Variants of a nanobody against an archaeal 5'-deoxynucleotidase

The starting design is a 119-residue nanobody that sits against a largely helical surface of its target, an archaeal 5'-deoxynucleotidase. Every structure and binding outcome described here is computed rather than measured.

Target sequence: MDLDAAMDRIKHLNRAGWVLAGHDAPESVAAHSWGMAVRCLQHCPEDLDLATVLSMALVHDLAEAVVGDITPHDGVDKAEKHAQERAAMASIAPQWLDLWDLYEAGDSPEAVFVKRMDSLDMAAQAVAYEAQGLIDGAPFVASAERRLAGTQWSTDS

Starting nanobody sequence: EVQLVESGGGVVQPGGSLRLSCAASGSTFRILIMYWYRQAAGIERELIATIISNGEANYVDSVKGRFTISRDNSENTMYLQMNSLRAEDTGLYYCAALYLSIYTLRLYWGQGTLVTVSS

In silico complex, binder last:
Amino acid sequence: MDLDAAMDRIKHLNRAGWVLAGHDAPESVAAHSWGMAVRCLQHCPEDLDLATVLSMALVHDLAEAVVGDITPHDGVDKAEKHAQERAAMASIAPQWLDLWDLYEAGDSPEAVFVKRMDSLDMAAQAVAYEAQGLIDGAPFVASAERRLAGTQWSTDS
Amino acid sequence: EVQLVESGGGVVQPGGSLRLSCAASGSTFRILIMYWYRQAAGIERELIATIISNGEANYVDSVKGRFTISRDNSENTMYLQMNSLRAEDTGLYYCAALYLSIYTLRLYWGQGTLVTVSS
């Protein structure tokens, strides 16, 4: 699958978590990636590289065009999921594979920040859908809270 | 606008106990995570405990088994029960809260409450 086909696919690919929660017309993977990028733009600390941050946000889920939005309910272990997604990225956009690897490693300041914004976007979306009566948002908010409660967030006081 | 007010600090002997409170007010926002930090003189603030909205808690090793964090979501209040206090627990204790609004995620801090463990 080339980049143009992958981009079209993720514009129409529903977030699997919302579908499993009973939302029949939820945001796409692309809509999530856009929302996350806007949050990155709004909150990016001055000492981080904004171009890297925004680029990570835009490409982080691009592999889902090929492998789909894999959830914990799919029974795929983390190493297998990572390998499938990496192979997809190498096929779709090999020019961004190093950026994707940096994001997935999660140990650079930019990757840590972008992962926090990913969790924030999920929490905000869950709250919005619950307020509209579309889902029970509590499990998603708790999942986001566990991710956000990590020591990296708390040391940036 | 959100305000956090700590209370319950004081002077206590080694082996003693204290209970700290952190009351949040002004919240039209959802409180996701609450934190306790402490700061000894001349040192950076250190995280000691976290609690998320469903009551799941985490602790650093130095306080695990001695301190218990809890929250009452109906009163927007968090507590820290400190048992078996030691001299090295002396410091300024801050609460912090991570709030979600429709458009933003904000971390708010209290002013701190002093805990002194001395014989």
């Amino acid at each position: 699958m080339d980049l143009d086909a992958a981009m079209d696919r993720i514009k129409h690919l529903n977030r699997a978590g919302w579908v499993l929660a009973g939302h029949d017309a939820p945001e796409s993977v692309a809509a999530h990636s856009w929302g996350m990028a806007v949050r990155c733009l709004q909150h990016c600390p001055e000492d981080l590289d904004l171009a890297t941050v925004l680029s990570m946000a835009l490409v982080h889920d691009l592999a889902e065009a090929v492998v789909g939005d894999i959830t914990p309910h799919d029974g795929v272990d983390k190493a297998e999921k990572h390998a499938q997604e990496r192979a997809a990225m190498a096929s779709i956009a090999p020019q961004w594979l190093d950026l994707w690897d940096l994001y997935e490693a999660g140990d650079s300041p930019e990757a840590v920040f972008v992962k926090r914004m990913d969790s924030l976007d999920m929490a905000a979306q869950a709250v919005a859908y619950e307020a509209q009566g579309l889902i029970d948002g509590a499990p998603f908010v708790a999942s986001a809270e566990r991710r956000l409660a990590g020591t990296q967030w708390s040391t940036d006081s | 606008e959100v305000q956090l007010v700590e209370s319950g600090g004081g002077v206590v002997q080694p082996g003693g106990s204290l209970r700290l409170s952190c009351a949040a007010s002004g919240s039209t926002f959802r409180i996701l995570i609450m934190y306790w930090y402490r700061q000894a003189a001349g040192i950076e603030r250190e995280l000691i405990a976290t609690i998320i909205s469903n009551g799941e808690a985490n602790y650093v090793d130095s306080v695990k088994g001695r301190f218990t964090i809890s929250r009452d979501n109906s009163e927007n209040t968090m507590y820290l029960q400190m048992n078996s206090l030691r001299a090295e627990d002396t410091g300024l204790y801050y609460c912090a809260a991570l709030y979600l609004s429709i458009y933003t995620l904000r971390l708010y801090w209290g002013q701190g409450t002093l805990v002194t463990v001395s014989s």

Numbering is sequential along each chain and follows no antibody scheme. In CDR1, R30 lies against target V127 and forms a salt bridge with target E130, L32 rests on target E145, and I33 contacts target E145, L148 and A149. In CDR2, I52 leans on target E145, S53 hydrogen-bonds to it, and E56 pairs with target R146. In CDR3, L98 meets target W153, L100 covers target A123, A124 and V127, T104 hydrogen-bonds to target H43, and L105 contacts target L120 and W153. Each variant mutates the best design so far, and only improvements are carried forward.

Taken as a pair, Y35→M + E56→Q is predicted to disfavor binding. Y35 in CDR1 only grazes target L148 and W153, while E56 forms a salt bridge with target R146 that neutral glutamine cannot make. The lost charge is a plausible cause, but the variant has no reliable pose and either mutation could be responsible.

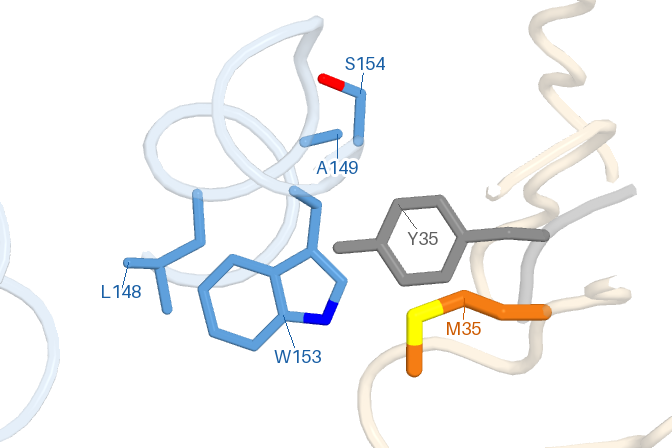
Y35→M near target L148, A149, W153 and S154, with the old side chain gray, the new one orange and target residues blue. Only one of the repeated predictions is pictured each time, with dashes for its possible hydrogen bonds; the text goes by what most predictions agree on, which may be fewer bonds.

The prediction for I33→H gives its effect on binding as unfavorable. Isoleucine fits against target E145, L148 and A149, whereas the histidine variant cannot be placed with confidence. A polar ring probably suits the leucine and alanine of this patch less well than a branched hydrocarbon does.

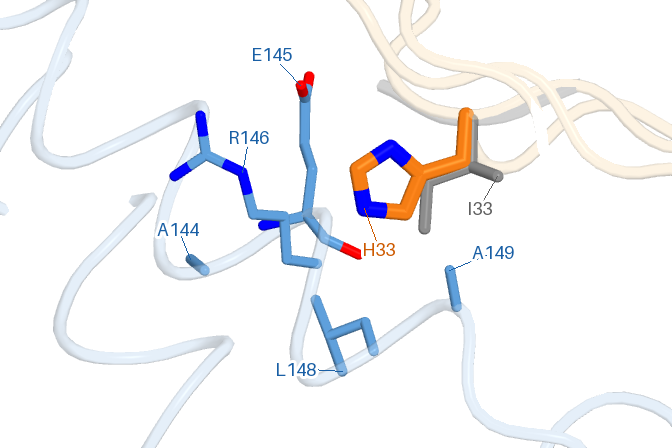
I33→H laid onto the earlier design's pose, with target A144, E145, R146, L148 and A149.

With I33→N + L100→T, predicted binding weakens. Both mutations put polar groups on mostly nonpolar surface, where I33 meets target L148 and A149 and L100 covers target A123, A124 and V127. No dependable pose emerges. Lost hydrophobic contact is the likely reason, although the share of each mutation is unknown.

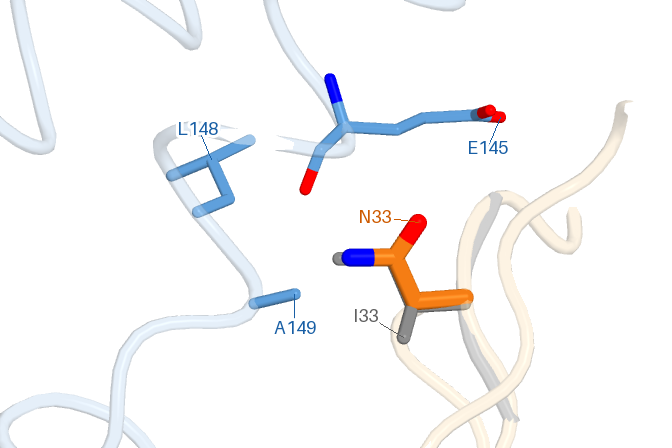
I33→N laid onto the earlier design's pose, with target E145, L148 and A149.

Taken on its own, T104→F appears binding-neutral in the prediction. The threonine's hydrogen bond to target H43 disappears, and phenylalanine finds no lasting partner. That bond therefore seems to contribute little, and the starting design remains the best so far.

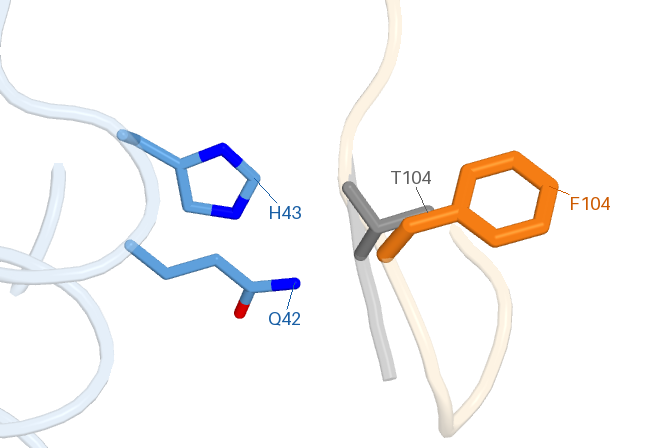
T104→F with target Q42 and H43.

The computed effect of S53→T + L107→D on binding is favorable, and both mutations are carried forward. Threonine retains a hydroxyl and the hydrogen bonding to target E145, including the backbone bond. In CDR3, L107 only brushes target W153, and aspartate makes no stable contact. The pose shifts, bringing binder I52 against target A142 and taking binder L98 off target W153. These contacts do not establish which mutation supplies the gain.

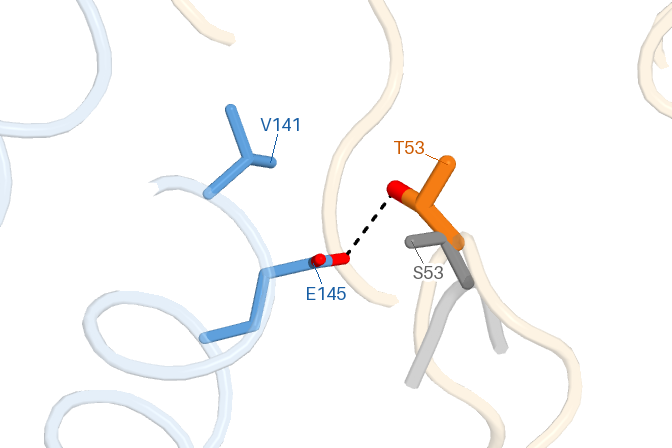
S53→T with target V141 and E145.

With L32→R + L100→I, modelled binding weakens. Arginine replaces the leucine's packing against target E145 with a salt bridge, while isoleucine leaves target A124 and V127 and only skims target L120 and L148. In the shifted pose, binder R30 also loses target V127, and binder L98 loses target L148. The new charge pair apparently fails to make up for the lost nonpolar contact.

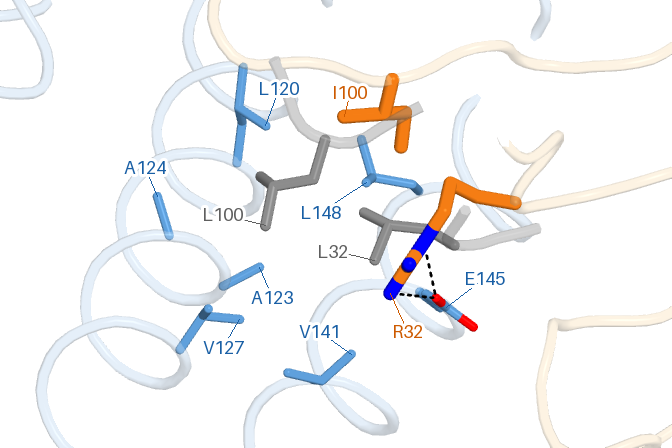
L100→I and L32→R with target L120, A123, A124, V127, V141, E145 and L148.

Taken together, I52→W + L105→S is predicted to disfavor binding strongly. Beforehand, I52 fits against target A142 and E145, and L105 against target L120. The variant has no trustworthy pose. Tryptophan may be too bulky for its site, and serine removes a nonpolar side chain while perhaps loosening CDR3, but these effects cannot be separated.

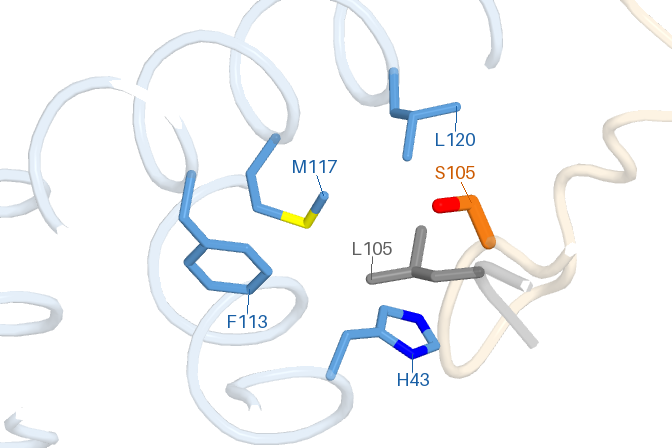
L105→S laid onto the earlier design's pose, with target H43, F113, M117 and L120.

The prediction for T53→H + R106→V gives its effect on binding as strongly unfavorable. T53 hydrogen-bonds to target E145, whereas R106 in CDR3 has no consistent partner on the target. The variant's placement is uncertain. Histidine may not fit where a small hydroxyl side chain meets the glutamate, though valine could also alter the shape of CDR3.

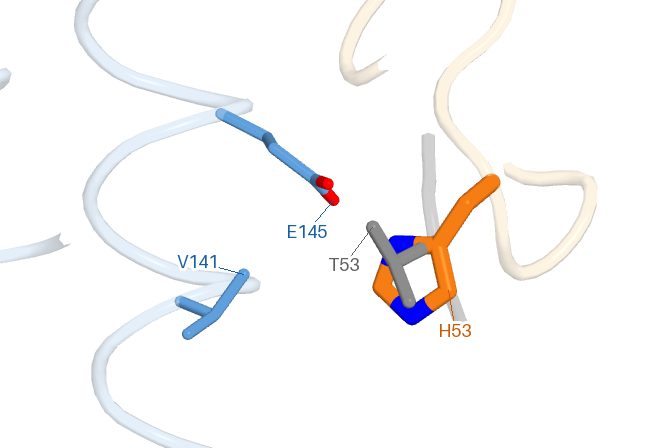
T53→H with target V141 and E145.

With S101→D + L105→P, predicted binding improves, and both CDR3 mutations join the best design so far. S101 lightly touches target H43 and L105 rests on target L120, yet neither replacement holds a steady contact. The contacts thus do not explain the gain. Proline restricts the backbone and may steady a useful loop shape, but its effect is not isolated from that of the aspartate.

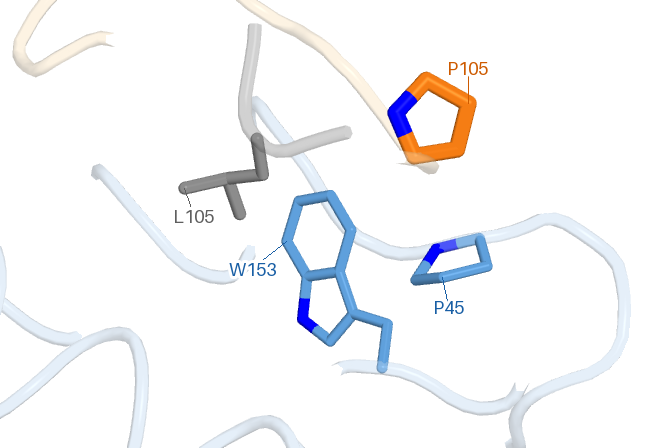
L105→P with target P45 and W153, the old binder laid onto the new pose.

As a pair, P105→I + D107→Q is expected to disfavor binding strongly. Neither original residue holds the target, while isoleucine reaches target L120 and W153 and glutamine also lies on W153. The pose shifts, however: binder L98 moves from target L148 to W153, binder L100 loses target A123, and binder Y103 loses target H43. The added contacts seem to come at the expense of how the rest of CDR3 sits.

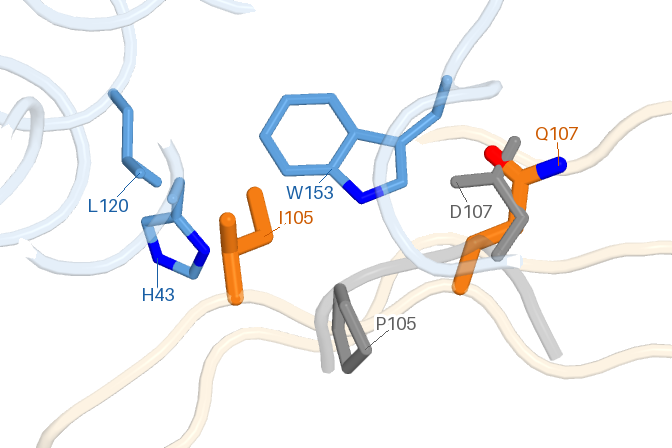
P105→I and D107→Q with target H43, L120 and W153, the old binder laid onto the new pose.

The computed effect of I33→N + R106→K on binding is strongly unfavorable. I33 contacts target E145, L148 and A149, R106 has no firm contact, and the variant yields no reliable pose. Lysine preserves the positive charge, so asparagine is the likelier cause, an inference consistent with the earlier polar replacements of I33.

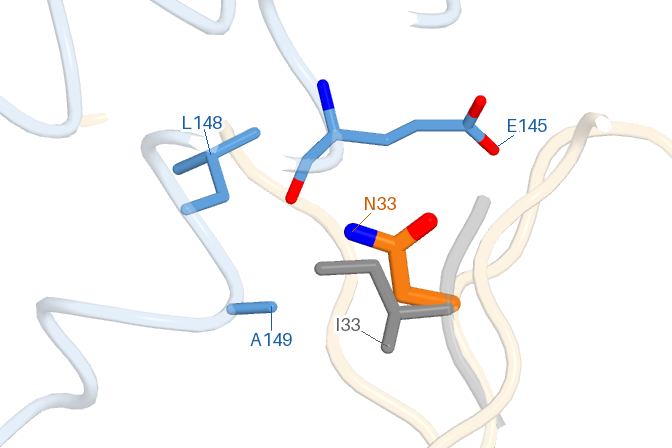
I33→N overlaid on the earlier design's pose, with target E145, L148 and A149.

With L32→Y, predicted binding weakens. Tyrosine lies against target E145 just as leucine does. Elsewhere, binder framework residue L47 gains contact with target Q152, and binder Y103 loses its packing against target H43. The local contact does not account for the decline, but the larger ring may subtly change how the other loops are seated.

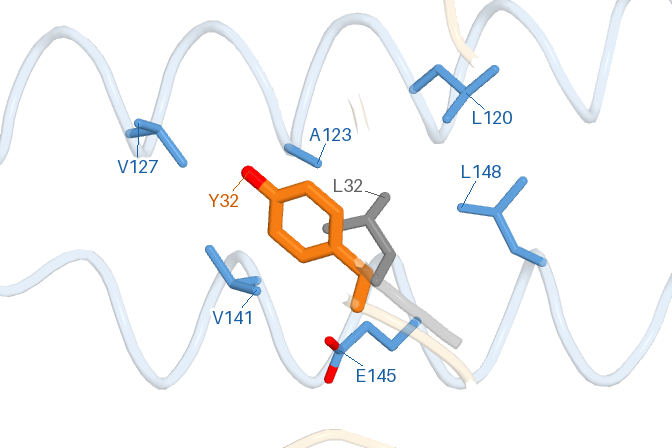
L32→Y with target L120, A123, V127, V141, E145 and L148.

Taken on its own, T53→S is predicted to favor binding, and this return to the starting residue is kept. Serine maintains the same hydrogen bonds to target E145, and binder Y103 gains contact with target L120. Threonine's extra methyl group appears to be a liability in this background. This suggests, without proving, that L107→D drove the earlier gain from S53→T + L107→D.

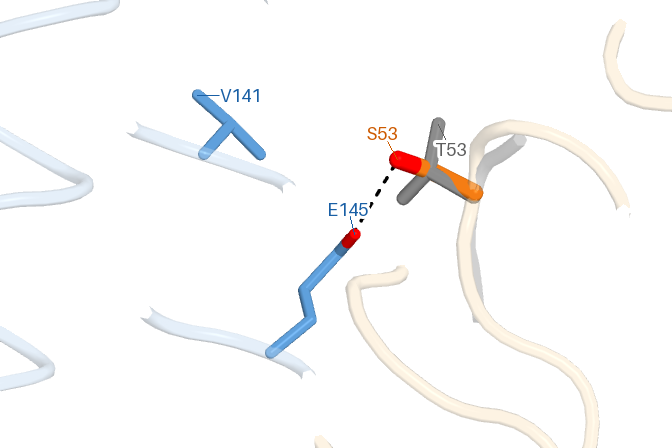
T53→S with target V141 and E145.

The prediction for L32→R gives its effect on binding as strongly unfavorable. Arginine keeps the leucine's contact with target E145 and adds a salt bridge to it, but the pose shifts. Binder L47 gains target Q152 and binder P105 gains target L120, while binder L100 comes away from target A123, A124 and V127. Here arginine alone is enough to displace L100, and the lost hydrophobic patch probably outweighs the salt bridge.

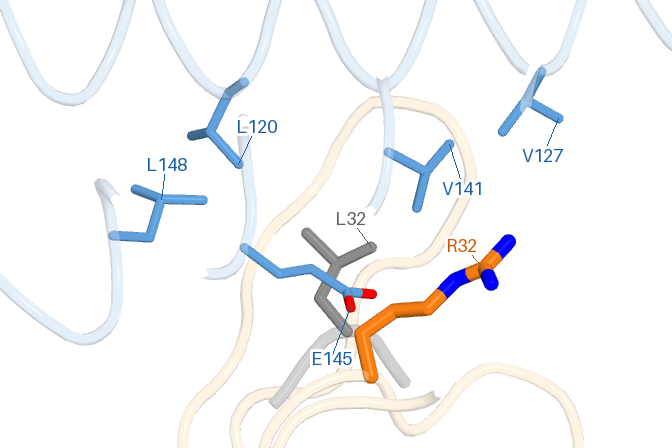
L32→R with target L120, V127, V141, E145 and L148.

With L32→Y + R106→Y, modelled binding weakens sharply. Binder position 32 moves from target E145 to target K115, and position 106 trades faint contact with target T155 and S157 for equally faint contact with target H73. The nanobody adopts a different pose, which suggests that the pair is poorly accommodated in the previous one.

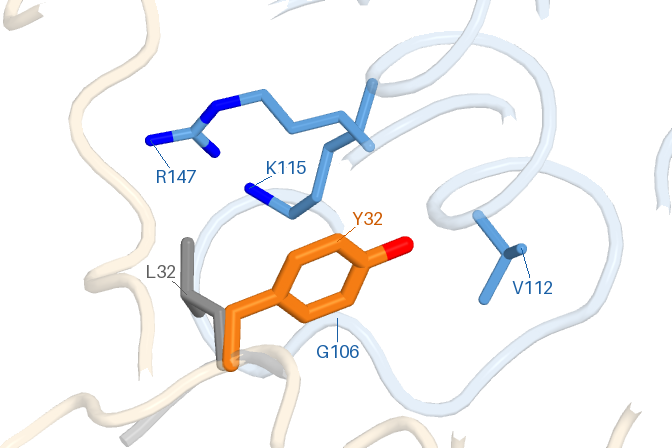
L32→Y with target G106, V112, K115 and R147, the old binder laid onto the new pose.

The best design overall differs from the start by S101→D + L105→P + L107→D. Its predicted binding is far better than that of the starting design, and its interface is modelled with moderate confidence.

Final nanobody sequence: EVQLVESGGGVVQPGGSLRLSCAASGSTFRILIMYWYRQAAGIERELIATIISNGEANYVDSVKGRFTISRDNSENTMYLQMNSLRAEDTGLYYCAALYLDIYTPRDYWGQGTLVTVSS

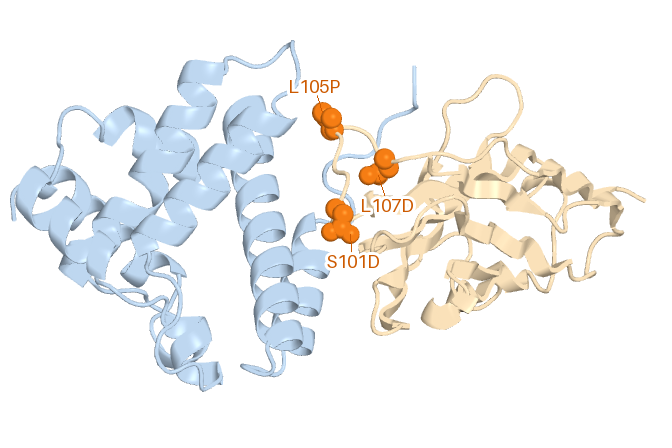
The final complex, with the target pale blue, the binder pale orange and the side chains that differ from the start as orange spheres.

The predictions favor a binder that surrounds target E145 and covers the nonpolar helical surface nearby. This calls for aliphatic side chains at binder L32, I33 and I52, a small hydroxyl at position 53, preferably serine, and leucine at position 100 over target A123, A124 and V127. Binder E56 supplies a negative charge opposite target R146, and binder L98 rests on target L148. Binder Y103 lies against target H43, M117 and L120 and hydrogen-bonds to target H43 and R116. Binder L47 and T50 meet target W153, and binder W109 meets target T155. Of these preferences, only those at positions 32, 33 and 53 are supported by single mutations.

In CDR3, the predictions favor the combination of D101, P105 and D107, although none of them holds the target directly. They disfavor polar residues at position 33, arginine or tyrosine at position 32 and, less certainly, bulky rings at positions 52 and 53. They also weigh against adding a salt bridge or extra packing when it draws binder L100 away from its hydrophobic patch.